# Side-chain preferences at a minibinder interface with Alba

The binder covered a surface of Alba, an archaeal DNA- and RNA-binding protein, where exposed strands lie beside a helix. Hydrophobic side chains occupy the middle of this surface, and charged ones line its rim.

Target sequence: MASAGQRPRLVIVGKKPVFRYVTASIVLFNRGSKEVELVARGKNIPLCVDTVELLRKSFHQDLRIKDISTWSEEFVVNGKTRRISYMKIVVERP

Starting binder, 87 residues: MTEKQFNNVVKRIMEKLSLSEEKAEDVLKKLLKKGIIAPEYDEKSGEMVLVYKAKPSQYGFLVNLHDEYDIDTLPFIEFLMNGVKLN

Backbone model:
């Protein structure tokens, strides 16, 4: 595999079934990443947590949560300011 | 990058991410404008490729783009990871 530039270790958690995000994380781990960064916003944040907990089961609870960070962003919809929350969870394989 | 190269990458995005031409074009423009991907000469292959350069400060933008266009995570990661040849 020809690799150009840095390798992504980001998994964006959306609204699809949770096993998609578990699978994506495992793919990144199997390709040599020591850490995976899972990021989600708004309604997808609980699924991000679910993904991490299922990954823990896959690694017999040896998976380490290295960091949890949150932030929010504001944007204008129809002249009204809306705020949405984001979460990033960094996990590390043993 | 040339218009031909741009159009070729748009076609690959349409195929890999299952997006219409309009959406694929918008995705590519936004990724280039933010510097999340950029053309670089890859000395190992001897070719110009698009390389992934996202910074953690840009993860919110990526999440927004992913959610707005309902992009599947694995194809998105694969597109970003594998470096797209321009020639």
């Amino acid at each position: 595999m020809a690799s150009a530039g840095q390798r992504p270790r980001l998994v964006i958690v959306g609204k699809k079934p949770v096993f998609r995000y578990v699978t994506a994380s495992i793919v990144l781990f199997n390709r040599g990443s020591k850490e995976v960064e899972l990021v989600a916003r708004g309604k997808n944040i609980p699924l991000c947590v679910d993904t991490v907990e299922l990954l823990r089961k896959s690694f017999h609870q040896d998976l380490r949560i290295k960091d949890i960070s949150t932030w929010s962003e504001e944007f204008v919809v129809n002249g009204k300011t809306r705020r949405i929350s984001y979460m990033k969870i960094v996990v590390e394989r043993p | 990058m040339t218009e031909k190269q741009f159009n070729n990458v748009v076609k690959r995005i349409m195929e890999k991410l299952s997006l219409s031409e309009e959406k694929a074009e918008d995705v590519l423009k936004k990724l280039l404008k933010k510097g999340i991907i950029a053309p670089e000469y890859d000395e190992k292959s001897g070719e110009m490729v698009l390389v992934y350069k996202a910074k953690p400060s840009q993860y919110g933008f990526l999440v927004n783009l992913h959610d707005e266009y309902d992009i599947d995570t694995l194809p998105f990661i694969e597109f970003l990871m594998n470096g797209v040849k321009l020639n």

All structures and effects on binding described here were estimated by computation, and confirming them would take experiments. Each round mutated the parent sequence, meaning the best design up to that point. Target residues are identified as Alba's; all others belong to the binder.

## Helix 3 and its neighbours

Round 1 put methionine in place of Tyr59 and tyrosine in place of Val63, both in helix 3. Tyr59 had lain against Alba's Leu10, Val39 and Lys88 and hydrogen-bonded to its Glu37, while Val63 sat among Alba's Ile12, Val39, Arg41 and Tyr86. The modelled interface deteriorated. Tyr63 found hydrogen bonds to Alba's Asn44 and Val13 backbone, but the binder shifted and Met59 lacked the contacts with Alba's Glu37 and Lys88, a loss that may have outweighed the gains.

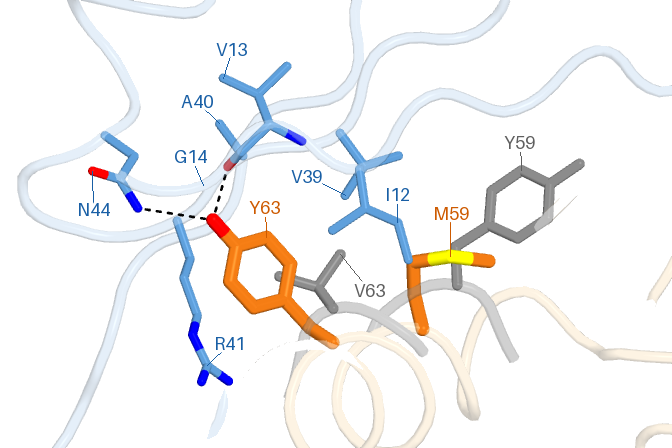
Tyrosine in place of Val63 and methionine in place of Tyr59 near Alba's Val13, Val39 and Asn44, with old side chains gray, new ones orange and target residues blue. Dashes in these pictures mark polar contacts in a single prediction; the discussion ignores those that don't recur across predictions.

Round 2 introduced alanine in place of Val49, a strand 2 residue with no lasting target contact, and phenylalanine in place of Asp67, which formed a salt bridge from helix 3 to Alba's Arg41. The modelled interface improved, and both mutations were carried forward. Phe67 rested against that arginine, and Tyr52 gained a backbone hydrogen bond with Alba's Gln6. Aromatic rings pair well with arginine, a plausible explanation, although neither mutation was tested alone.

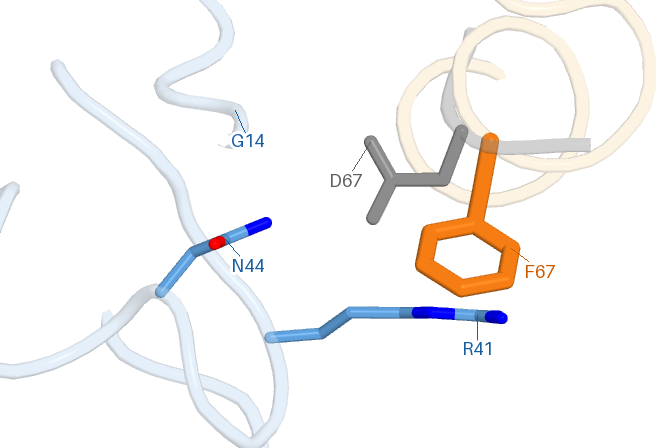
Phenylalanine in place of Asp67, with Alba's Gly14, Arg41 and Asn44.

Round 3 tested asparagine in place of Tyr59 and tyrosine in place of Asp72, a loop residue that touched Alba's Lys16 and paired with its Arg20. A large deterioration of the modelled interface followed. Asn59 still bonded to Alba's Glu37 but missed its Val39 and Lys88, and Tyr72 found no stable partner. Reduced packing and the lost salt bridge probably both mattered.

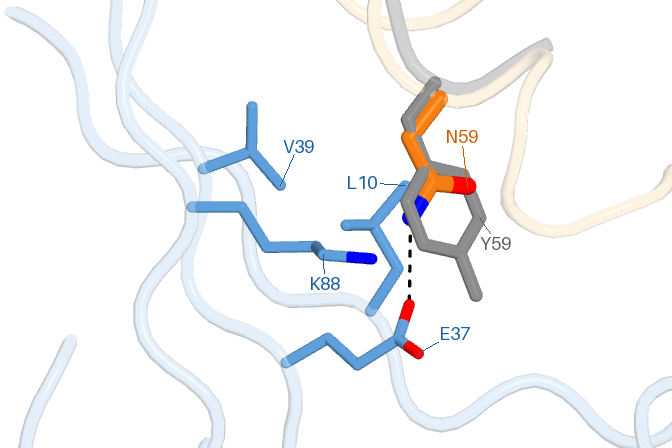
Asparagine in place of Tyr59, with Alba's Leu10, Glu37, Val39 and Lys88.

Round 4 combined glutamate in place of Lys53, a loop residue grazing Alba's Ala4 and Gln6, with aspartate in place of Tyr59. The modelled interface deteriorated sharply. The binder moved and lost its backbone hydrogen bonds to Alba's Gln6. Asp59 formed a salt bridge with Alba's Lys88 but lay near its Glu37, which likely repelled it.

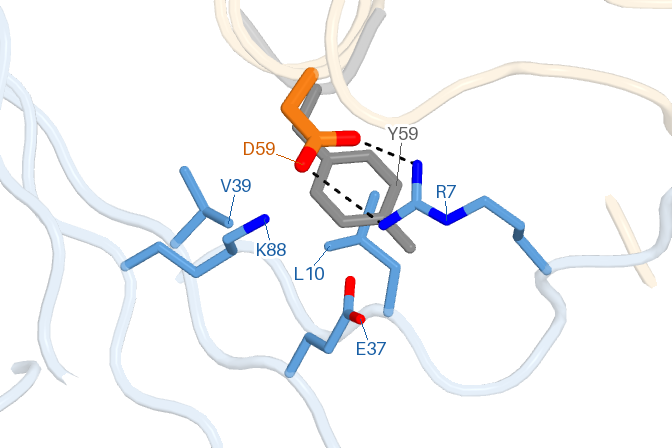
Aspartate in place of Tyr59, with Alba's Glu37 and Lys88.

Round 5 placed glutamate in place of Tyr59 and phenylalanine in place of Leu62; both original residues contacted Alba's Leu10. The modelled interface deteriorated severely. No reliable binding arrangement emerged, so contacts could not explain the result.

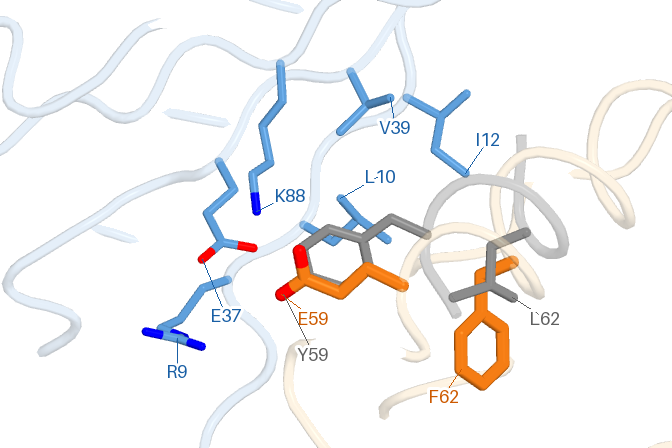
Glutamate in place of Tyr59 and phenylalanine in place of Leu62, with Alba's Leu10 and Glu37.

In round 6, glutamate in place of Tyr59 accompanied alanine in place of Val63, altering two residues seated on Alba's strands. Again the modelled interface deteriorated greatly. Glu59 paired with Alba's Arg9 but sat close to its Glu37, and Ala63 only brushed Alba's Leu10 and Ile12. Charge repulsion and thinner hydrophobic packing were the likely costs.

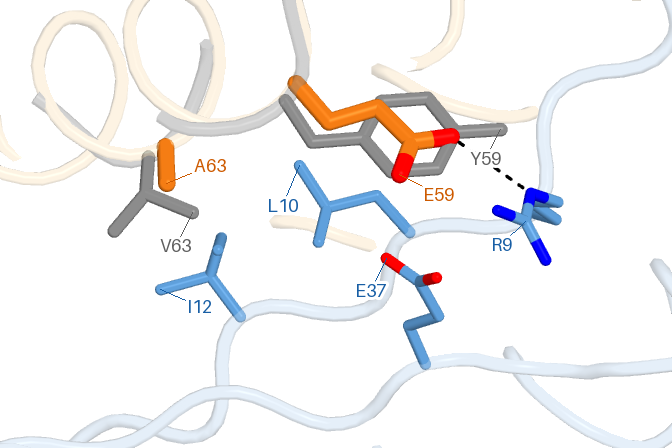
Glutamate in place of Tyr59 and alanine in place of Val63 near Alba's Arg9, Ile12 and Glu37, with the old binder overlaid on the new pose.

## Helices 3 and 4 and the loops

Round 7 used aspartate in place of Lys44, a loop residue skimming Alba's Met1, and tyrosine in place of Thr73. From helix 4, Thr73 had hydrogen-bonded to the backbone of Alba's Ile12 and touched its Tyr21. The modelled interface deteriorated markedly. Tyr73 bonded instead to the backbone of Alba's Leu10 and Val11, suggesting that the longer side chain could not reproduce threonine's close fit at the strand edge.

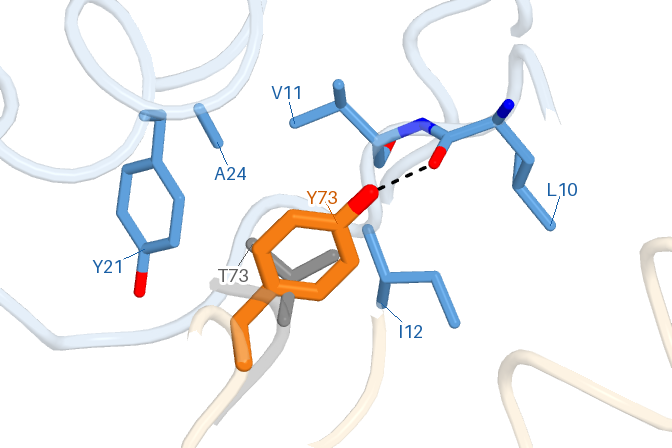
Tyrosine in place of Thr73, with Alba's Leu10, Val11, Ile12 and Tyr21.

Round 8 paired isoleucine in place of Lys53, at the interface's fringe, with methionine in place of Tyr59, the partner of Alba's Glu37. The deterioration of the modelled interface was large, and the binder could not be positioned with confidence, leaving the cause unresolved.

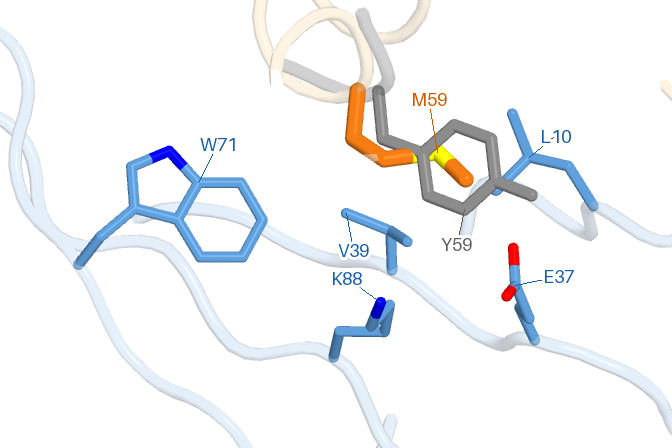
Methionine in place of Tyr59, with Alba's Leu10, Glu37, Val39 and Trp71.

Round 9 changed helix 3, with threonine in place of Asn64 and methionine in place of His66. Asn64 had hydrogen-bonded to Alba's Arg41, Glu73 and Tyr86, and His66 had leaned on Alba's Ile12. The modelled interface deteriorated substantially. Met66 preserved its contact, but Thr64 bonded only to Alba's Arg41, pointing to the reduced polar network as a likely cause.

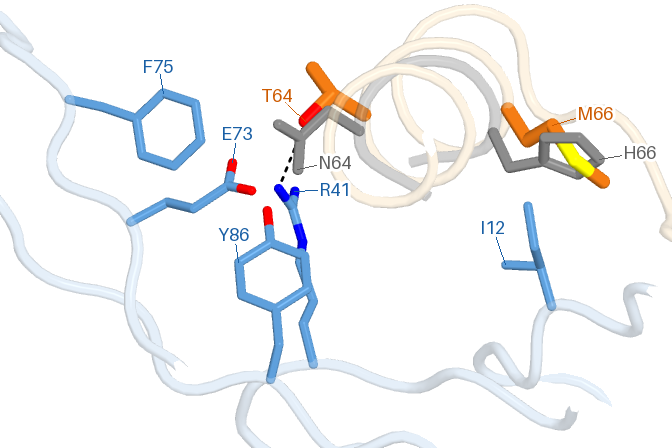
Threonine in place of Asn64 and methionine in place of His66, with Alba's Ile12, Arg41, Glu73 and Tyr86.

Round 10 brought glutamate in place of Asp72, the partner of Alba's Arg20, and phenylalanine in place of Met81, which met Alba's Pro8, Leu28 and Arg31 from helix 4. The modelled interface deteriorated steeply. The binder shifted, Glu72 touched Alba's Lys16 but lacked the salt bridge, and Phe81 held no steady contact. Conserving charge and hydrophobicity was apparently insufficient when shape changed.

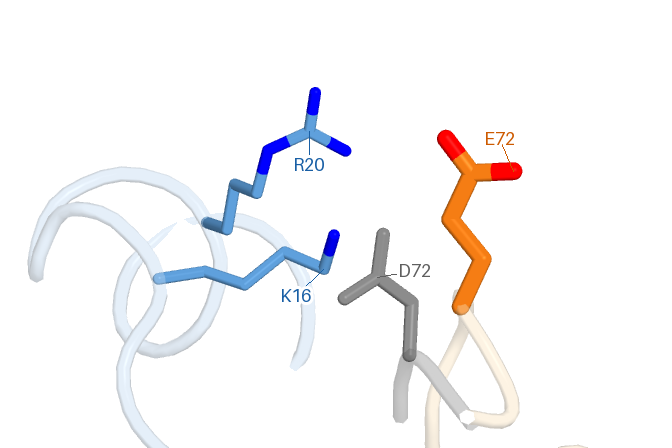
Glutamate in place of Asp72, with Alba's Lys16 and Arg20.

Round 11 tried glutamine in place of the peripheral Lys53 and tryptophan in place of Thr73, which bonded to Alba's Ile12 backbone. The modelled interface deteriorated by a wide margin. Gln53 remained marginal, while Trp73 moved the hydrogen bond to Alba's Leu10 backbone. As with tyrosine, a large ring seemed poorly suited here.

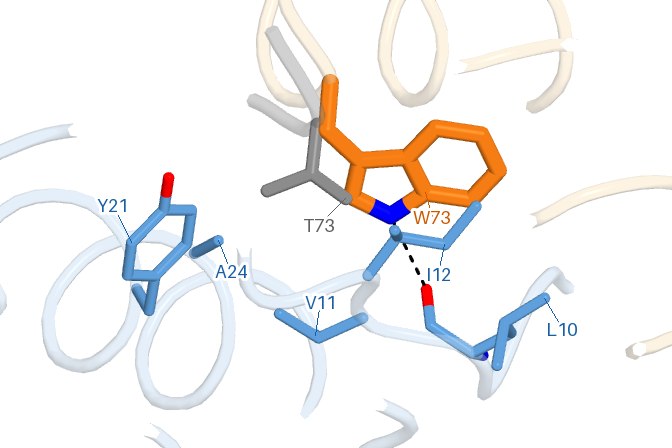
Tryptophan in place of Thr73, with Alba's Leu10, Val11 and Ile12.

Round 12 put phenylalanine in place of His66, beside Alba's Ile12, and glycine in place of Val84, a loop residue without a regular target partner. The modelled interface improved, and both mutations entered the parent sequence. Phe66 touched the same isoleucine, Gly84 stayed unengaged, and Thr73 transferred its packing to Alba's Val11. A less polar ring may suit isoleucine better, but the contacts did not clearly explain the gain.

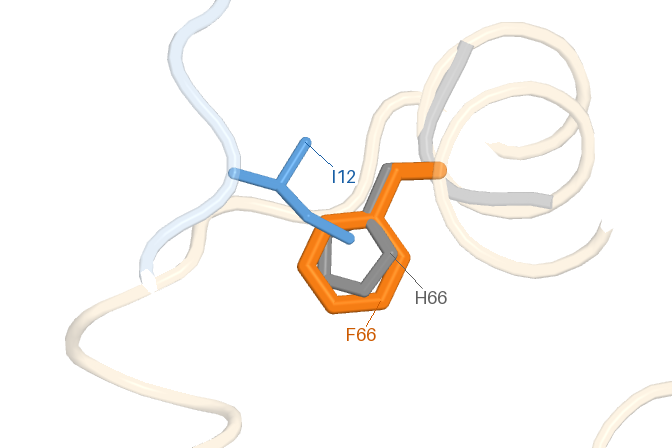
Phenylalanine in place of His66, with Alba's Ile12.

Round 13 examined phenylalanine in place of Gly60, which scarcely reached Alba's Trp71, Glu73 and Tyr86, and isoleucine in place of Val63, over the neighbouring strands. The modelled interface deteriorated strongly. Phe60 met Alba's Glu73 and Tyr86, but Ile63 lost Alba's Arg41, and Tyr59 lost its hydrogen bond and part of its packing. The added bulk may have unseated helix 3.

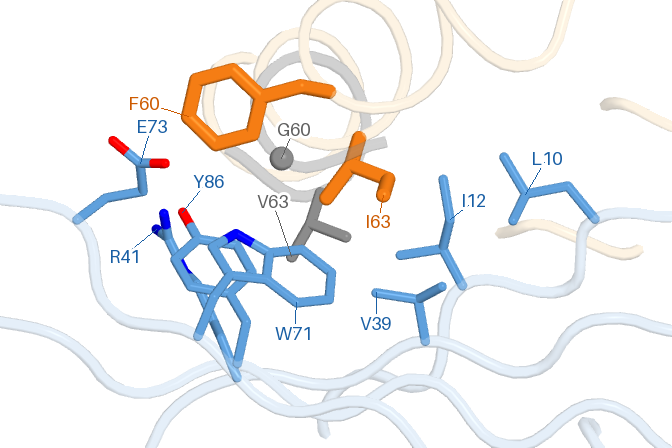
Isoleucine in place of Val63 and phenylalanine in place of Gly60, with Alba's Val39, Arg41, Glu73 and Tyr86.

Round 14 introduced arginine in place of Leu62, which lay on Alba's Leu10, and valine in place of Leu74, which joined helix 4 to Alba's helical Thr23 and Ala24. The modelled interface deteriorated severely, leaving no dependable placement from which to infer a cause.

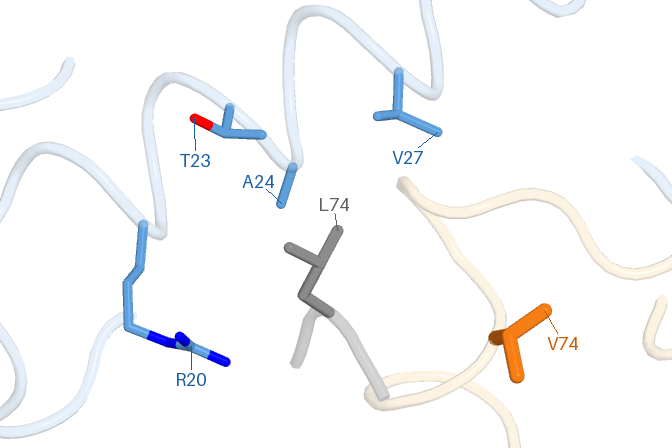
Valine in place of Leu74 near Alba's Thr23 and Ala24, with the variant overlaid on the earlier design's pose.

Round 15 combined aspartate in place of Tyr59 with threonine in place of Asn64, replacing the residues that hydrogen-bonded helix 3 to Alba. The modelled interface deteriorated greatly. Asp59 sat near Alba's like-charged Glu37, Thr64 made no lasting contact, and Leu62 and Val63 lost packing as the binder shifted. Losing both polar anchors probably loosened the helix's hold.

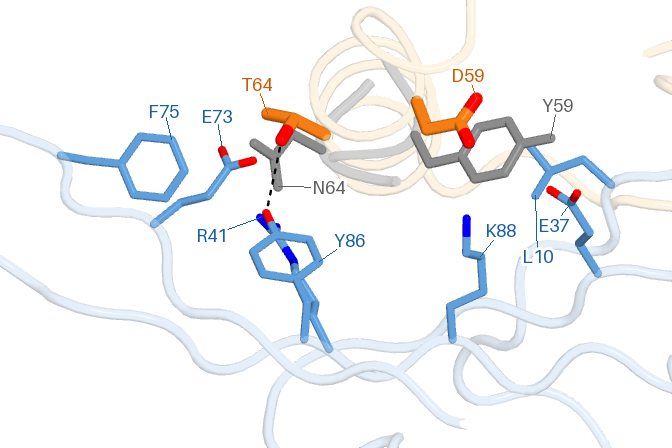
Aspartate in place of Tyr59 and threonine in place of Asn64, with Alba's Glu37, Arg41, Glu73 and Tyr86.

## Contacts around Alba's Pro8 and Ile12

Round 16 tested glutamate in place of Leu80 and phenylalanine in place of Met81. Both helix 4 residues had touched Alba's Pro8, and Met81 also its Arg31. The modelled interface deteriorated. Neither replacement engaged the target steadily, although new contacts from Leu74 and Ile77 to Alba's helix may have partly compensated.

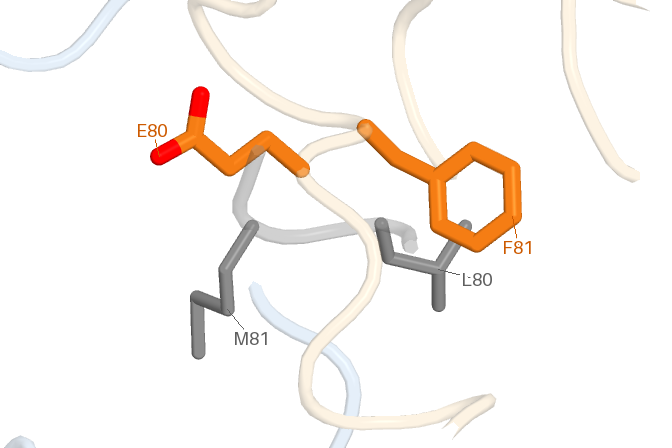
Phenylalanine in place of Met81 and glutamate in place of Leu80, with the old binder overlaid on the new pose and no target residue near enough to draw.

Round 17 paired methionine in place of Lys44, by then without a steady target contact, with tyrosine in place of Phe66, against Alba's Ile12. The modelled interface deteriorated sharply. Met44 stayed unengaged and Tyr66 kept the isoleucine contact, while Asp72 lost Alba's Lys16. A hydroxyl may be unwelcome on this hydrophobic patch, but such modest changes did not explain so large an effect.

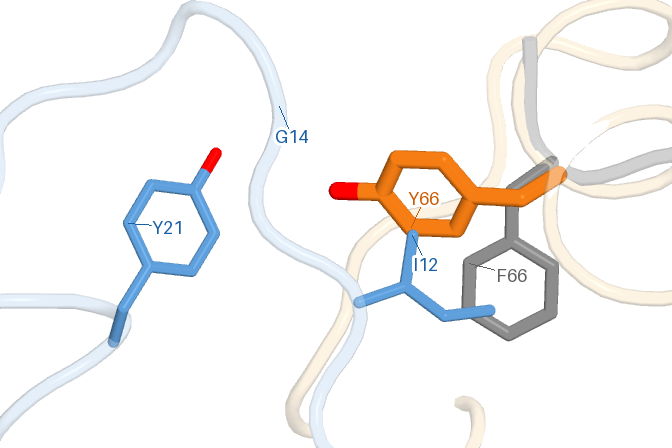
Tyrosine in place of Phe66, with Alba's Ile12, Gly14 and Tyr21.

## The whole interface

The best design came from round 12, with alanine in place of Val49, phenylalanine in place of both His66 and Asp67, and glycine in place of Val84. Its modelled interface was confidently predicted and greatly improved over the start.

Final sequence: MTEKQFNNVVKRIMEKLSLSEEKAEDVLKKLLKKGIIAPEYDEKSGEMALVYKAKPSQYGFLVNLFFEYDIDTLPFIEFLMNGGKLN

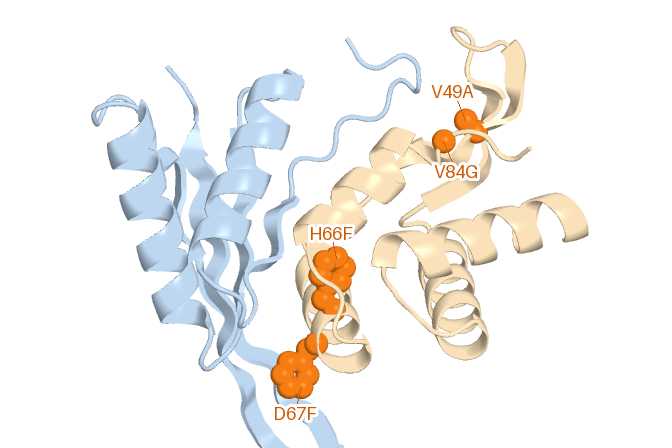
The final complex, with Alba pale blue, the binder pale orange and side chains that differ from the start as orange spheres.

Against Alba's strands, the predictions favored Tyr59 for combined packing and hydrogen bonding, aliphatic Leu62 and Val63, and Asn64 for its polar network. They also favored phenylalanines at positions 66 and 67, against Alba's Ile12 and Arg41, although each arrived with a second mutation. Further along, the preferred design kept Asp72 paired with Alba's Arg20, a small hydrogen-bonding Thr73, and nonaromatic hydrophobic residues at 74, 80 and 81, alongside the unmutated Ile77.

The predictions disfavored every variant lacking Tyr59, including all that placed an acid near Alba's Glu37. Variants with large rings at 72, 73 or 81, extra bulk at 60 and 63, or tyrosine at 66 also fared poorly. Because mutations came in pairs, these preferences at single positions remain inferences.